Target sequence, a yippee-like protein from a flowering plant (Magnoliopsida): MGRLFMTQLSGRIYICFACHCHLAYMHDIESKNFQSRNGKAYLFNRVVNVSTGISEEKMMTTGPHIVADIYCNFCFQVVGWKYEVAFSKTQKYKEGKFILERAKVIPRLIQGDGPVALPVVDPSANSSDAEEA

Starting binder sequence, a nanobody (VHH): QVQLQESGGGLVQPGGSLRLSCAASGDTSSIANLGWYRQSPGKQRELVATINVEGSTRHVYSVKGRFTISRENAKNAWYLQMNSLKPEDTGVYYCHAITYSFRNSWGQGTQVTVSS

A model of the two together, with the target as the first chain:
């Protein structure tokens, strides 16, 4: 019966492709050089509003890992995975970090310093100087 | 960069239908989400519908069941099918795209007028 408690983010964030709950800050991207079966994926040092699924050992191109899918807490869609164990020493940097699949997220600018009466659309956004990646 | 061009607007009677089209060019593989927005005179631009690369759509309540956003990936084209049009649907309709790097692109807009 009760409503889930959701962390709210502001600024440049990624939201769930299906239900739009907040998932991660853009500035928490560690690497954009990851891939899933569904296309490009981004490695994040933290994500919010997700739950981990069953841990599974998987052989990846960089060696064996233990990973768990991560699910959006609101709509239960799989949005990526969490690295729990990386058995290769060179891959240990991944442990505790999260993959969000690019196709499972939408970038959203949340202006958090004023009233929420205005649309989230930035009127100046057609400028080529508006954003750094 | 992504460039967007709308077409398909016009004058229609209440209860009628229109289909808006949005053609995208440039760096289209970077598009994370596409939307249709509309603006009535003297009002702020408001969301109508969005679609993402997974095909998941959202429609604002006032158009749900009457408007359908869709995507044709092979042509880099997006559509807004508008049925059962009402006078309050009158406005300039804009196609919008946002990239995964938070870059926004807008079309020039197409006028939709619903009146007797």

The site on the target combines strand residues (R12, Y14 and V105 to L109), helical residues (M26 and R102 to K104) and a loop carrying F17, A18 and H20. In the starting design, the binder's CDR1 lies against target R102, I106 and P107, while CDR2 meets the F17 loop, A103, K104 and I106. CDR3 sets Y100 against target Y14 and R102, and F102 across the strands. Binder framework residues Y37 and W106 touch target V121.

Residues are numbered sequentially along each chain, with no antibody numbering scheme. Nothing here is measured in the lab: every structure and every effect comes from a computational prediction. Each design is built on the baseline, the best design up to that point, and compared with it.

## Design 1: F102S

For the F102S variant, the predicted binding affinity declines sharply. In the baseline, F102 of CDR3 rests against target R12, I13, Y14, M26, P107 and R108, whereas with serine the binder cannot be placed reliably. A small polar side chain probably leaves this largely nonpolar surface uncovered. The starting design remains the baseline.

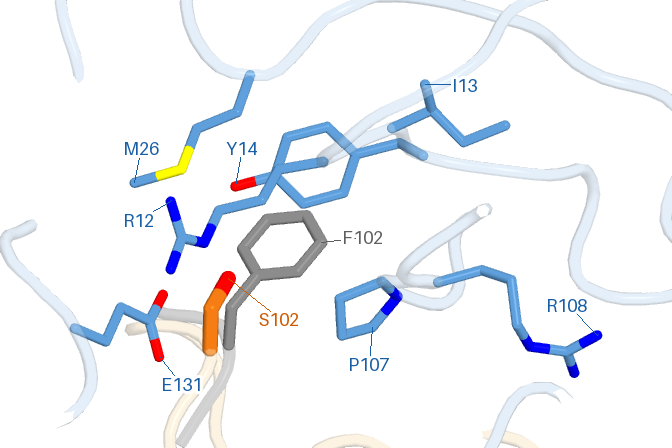
F102S laid onto the earlier pose, with the old side chain in gray, the new one in orange and target residues including Y14, M26 and P107 in blue. Only one of the repeated predictions is pictured each time, with dashes for its possible hydrogen bonds; a bond that most other predictions lack is treated as absent in the text.

## Design 2: R58Y and F102W

The computed verdict on the R58Y and F102W variant is a badly impaired binder. R58 in CDR2 normally hydrogen bonds to target H20 and the C19 backbone, and the variant has no dependable pose. Tyrosine may fail to replace those bonds, or tryptophan may be too large for the F102 patch. Neither substitution is kept.

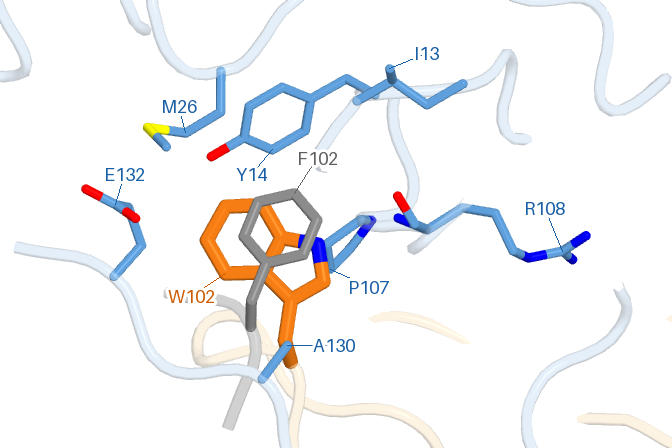
F102W with target I13, Y14, M26, P107 and R108.

## Design 3: N33Y, N52D and R103K

There is reason to expect that N33Y, N52D and R103K together make binding much weaker. In the baseline, both asparagines lean on target I106, and N52 also hydrogen bonds to the target F17 backbone. Binder R103 only grazes target S128. No trustworthy pose emerges, perhaps because added bulk or charge is unwelcome beside I106, and the baseline stands.

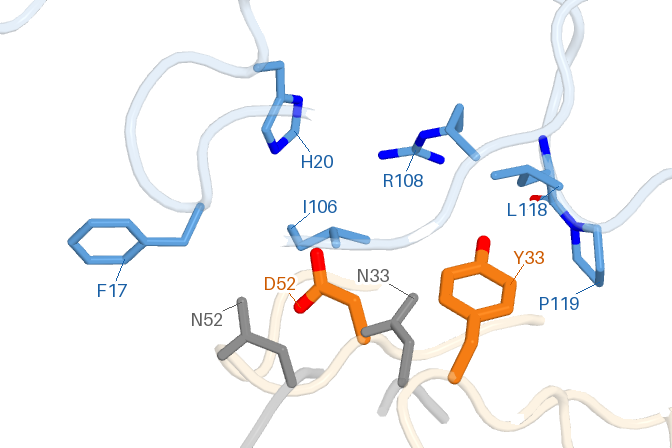
N33Y and N52D with target F17, H20, I106 and R108.

## Design 4: N33H and E54Y

When N33H and E54Y are present, the binder's hold on the target is predicted to loosen greatly. E54 in CDR2 sits against target F17 and A103 and forms a salt bridge with K104, which tyrosine cannot do. Histidine may also disturb the contact of position 33 with target I106. The modelled placement is too uncertain to tell, and both substitutions are dropped.

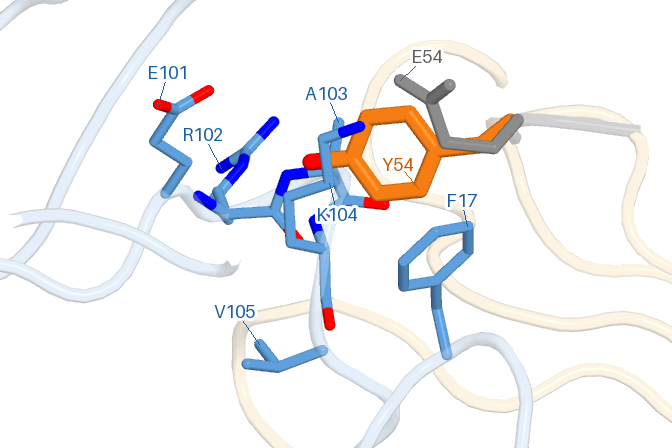
E54Y laid onto the earlier pose, with target F17, A103 and K104.

## Design 5: S29Q, I98W and S101Y

With S29Q, I98W and S101Y, the binder is expected to bind far less tightly. In the baseline, S29 makes a backbone hydrogen bond to target R102, I98 rests on target P107, and S101 skims target K32 and E131. All three replacements are larger, so crowding could explain why the variant finds no clear pose. None is carried forward.

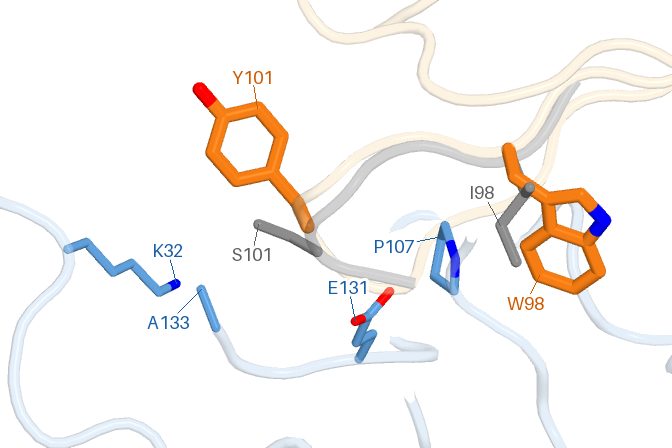
S101Y and I98W laid onto the earlier pose, with target K32, P107, E131 and A133.

## Design 6: R103D

For the R103D variant, the modelled affinity declines. This CDR3 arginine has only a glancing contact with target S128, yet the variant cannot be positioned with confidence, so the contacts do not explain the result. Repulsion from the target's acidic tail is one possibility. The baseline keeps R103.

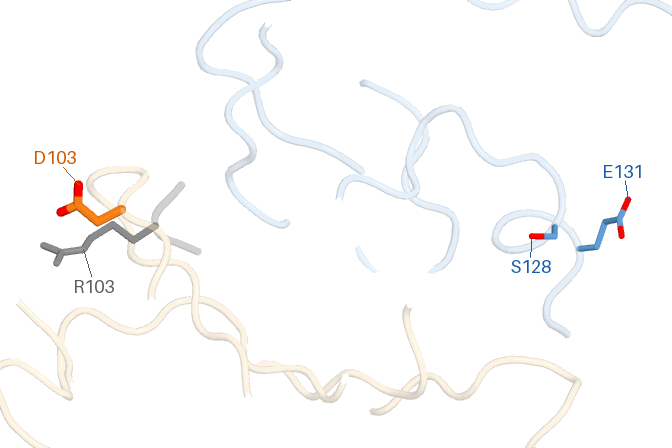
R103D with target S128 and E131.

## Design 7: S56Y

The prediction for the S56Y variant is an improved binder. Serine at this CDR2 position hardly reaches target F17, while tyrosine lies against both F17 and A18. The ring probably helps by covering nonpolar loop surface that serine is too small to bury. S56Y enters the baseline.

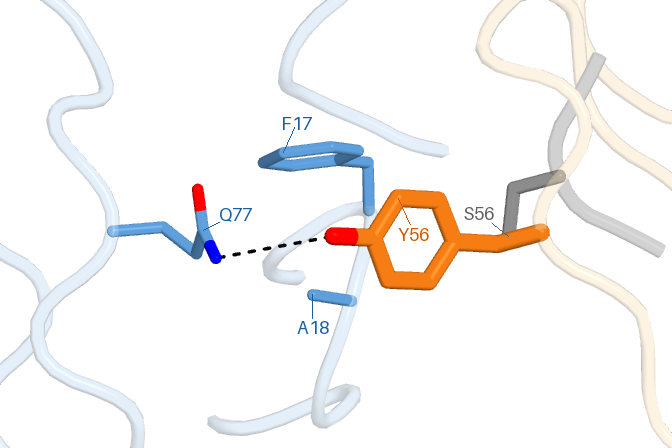
S56Y with target F17, A18 and Q77.

## Design 8: R58E and S101D

There is reason to expect that R58E and S101D make binding stronger. In the baseline, R58 touches target H20 and hydrogen bonds to the A18 backbone. Glutamate stays against H20 and trades that bond for a salt bridge with target R108. D101 turns a faint contact with target K32 into another salt bridge, although binder E54 loses its bridge to target K104.

Pairing acids with basic target residues plausibly accounts for the gain, but neither substitution is tested alone. Both join the baseline.

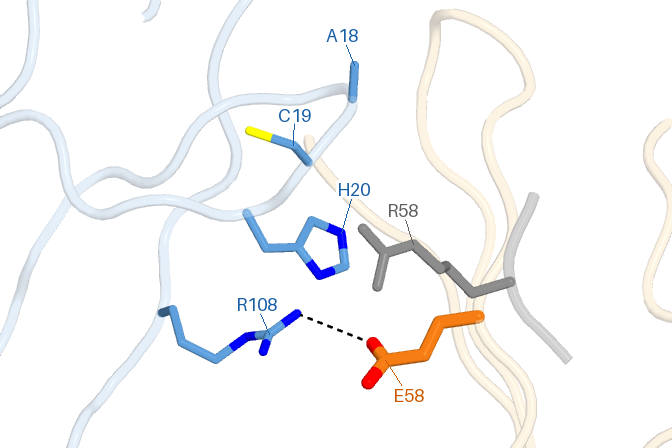
R58E with target A18, C19, H20 and R108.

## Design 9: V53I, E54I and F102L

Provided V53I, E54I and F102L are all present, the binder's hold is predicted to tighten. The pose shifts, and I53 keeps valine's contact with target A103. Position 54 moves from target F17 and A103 to F17 and K104. L102 covers target R12, M26, P107 and R108 but no longer reaches I13 or Y14.

Elsewhere, binder D101 exchanges its K32 salt bridge for a backbone hydrogen bond to target R12, and binder N52 loses its bond to target F17 and its contact with I106. A more hydrophobic CDR2 may suit this surface, though its effect cannot be separated from the leucine or the new pose. All three substitutions are carried forward.

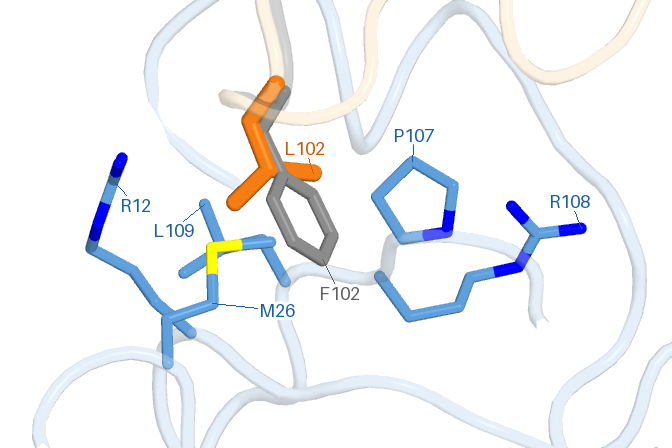
F102L, with the old binder laid onto the new pose, beside target R12, M26, P107, R108 and L109.

## Design 10: I54F, L102F and N104E

With I54F, L102F and N104E, the binder is expected to bind much less tightly. F54 meets target F17 and A103 instead of F17 and K104. F102 regains target I13 and Y14 and adds L109, which E104 also touches from a position that had no steady contact.

The pose shifts, restoring the salt bridges of binder E58 and D101 and bringing Y100 onto target P107. However, S29 loses its bond to target R102, I53 leaves target A103, and E58 loses its bond to target H20. These losses may outweigh the gains, so new contacts alone are a poor guide. The baseline is unchanged.

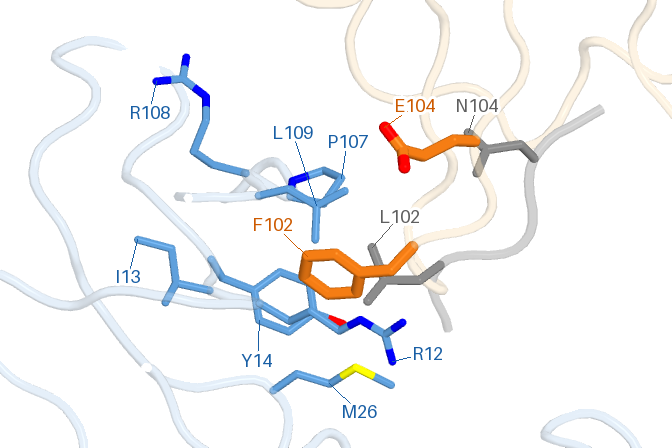
L102F and N104E with target R12, Y14, M26, P107 and L109.

## Design 11: N52D, Y56K and E58A

For the N52D, Y56K and E58A variant, the predicted affinity falls steeply. In the baseline, N52 only brushes target F17 and A103, Y56 covers target F17 and A18 and bonds to the A18 backbone, and E58 bonds to target H20. The variant has no reliable pose, possibly because it removes these anchors while placing charges near F17. It is set aside.

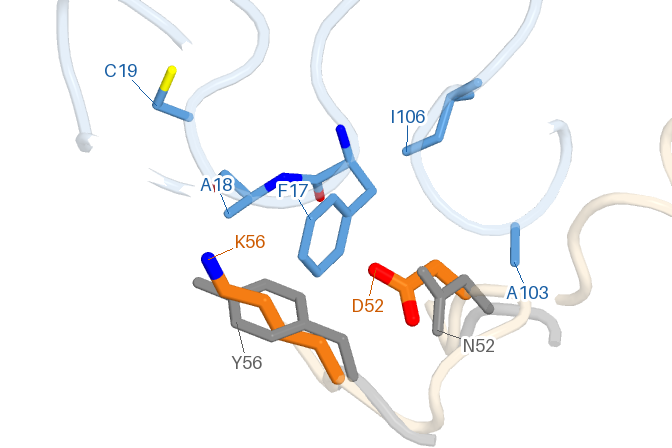
Y56K and N52D laid onto the earlier pose, with target F17, A18, A103 and I106.

## Design 12: Y100Q

The computed verdict on Y100Q is a severely impaired binder. Y100 makes a backbone hydrogen bond to target Y14, lies along target R102 and bonds to that residue's backbone. With glutamine, no convincing pose is found. Since glutamine can still form hydrogen bonds, the loss probably reflects the ring's shape and reach. Y100 stays.

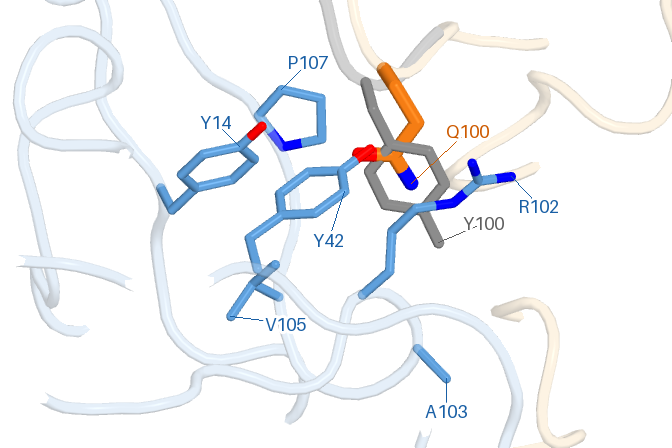
Y100Q with target Y14, Y42, R102, V105 and P107.

## Design 13: E58D

There is reason to expect that E58D makes binding weaker. Glutamate hydrogen bonds to target H20, whereas aspartate scarcely reaches it and the pose shifts. The charge is the same, which points to side chain length as the likely cause. The baseline keeps E58.

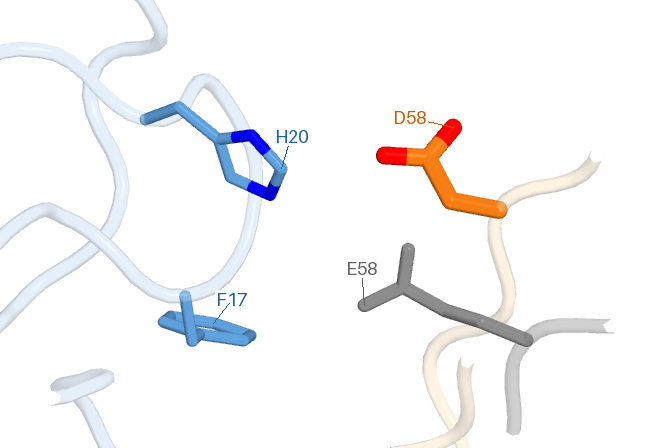
E58D with target F17 and H20.

## Design 14: Y56F

With Y56F in place, the binder's predicted hold on the target stays about the same. Phenylalanine still covers target F17 and A18 in a shifted pose, but lacks the hydrogen bond to the A18 backbone. This suggests that the ring supplies most of tyrosine's benefit. Y56 remains in the baseline.

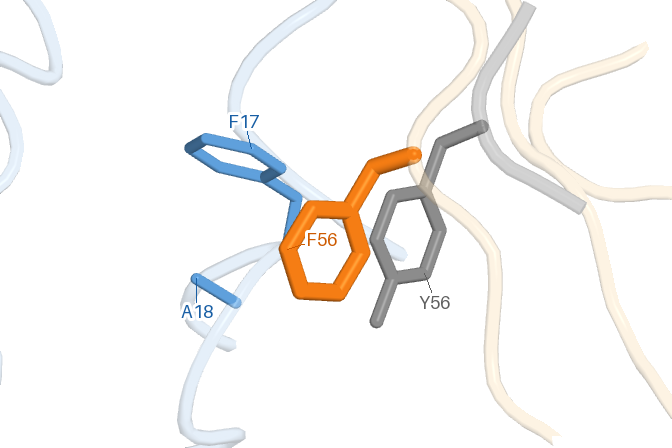
Y56F with target F17 and A18.

## Design 15: A32T, Y56F and Y100F

With A32T, Y56F and Y100F, the binder is expected to bind far less tightly. The pose shifts, T32 touches target P107 as alanine does, and F56 again loses its bond to target A18. F100 keeps the backbone bond to target Y14 and still lies along target R102, but no longer bonds to its backbone.

Because Y56F alone changes little, suspicion falls on the missing hydroxyl at position 100 or the extra bulk at position 32. None of the three is kept.

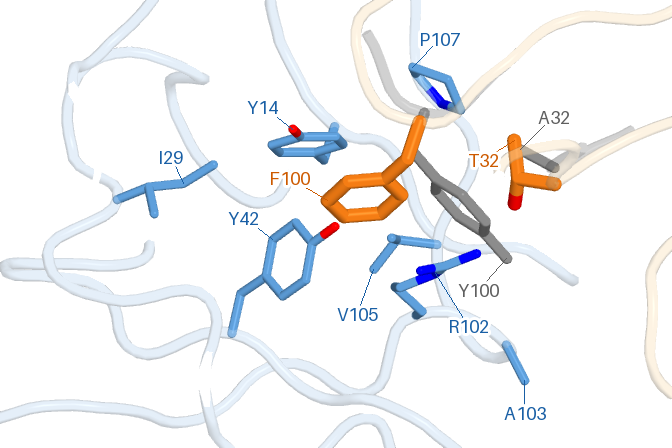
Y100F and A32T with target Y14, Y42, R102 and P107.

## The final design and the target's preferences

The best design overall is design 9, which carries V53I, E54I, S56Y, R58E, S101D and F102L. It is predicted to bind far better than the start, and its interface is modelled with confidence.

Final binder sequence: QVQLQESGGGLVQPGGSLRLSCAASGDTSSIANLGWYRQSPGKQRELVATINIIGYTEHVYSVKGRFTISRENAKNAWYLQMNSLKPEDTGVYYCHAITYDLRNSWGQGTQVTVSS

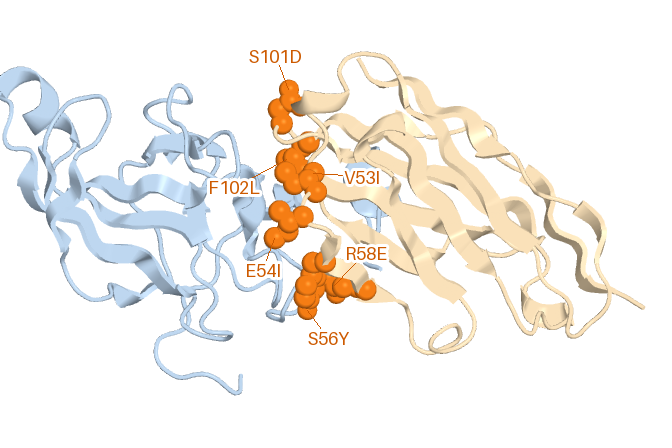
The whole final complex, with the target in pale blue, the binder in pale orange and the side chains that differ from the start as orange spheres.

The predictions favor a binder anchored through both CDR3 and CDR2. In CDR3, they favor tyrosine at position 100, against target Y14 and R102, and a substantial hydrophobic side chain at 102, over target M26 and P107. Leucine and phenylalanine both give workable poses there. Aspartate at 101 belongs to the best combination, though its own contribution is not isolated.

In CDR2, they favor an aromatic ring at 56 over target F17 and A18, and glutamate at 58, long enough to reach target H20. Isoleucines at 53 and 54 appear to suit the surface formed by target F17, A103 and K104. CDR1 supports the interface through S29, A32 and N33.

The clearest things to avoid are serine at binder position 102, glutamine at 100, and aspartate at 58 or 103. Larger residues at the CDR1 contacts or at 98, aromatics at 54, aspartate at 52 and phenylalanine at 100 also warrant caution, although their poor predictions all come from designs with several substitutions.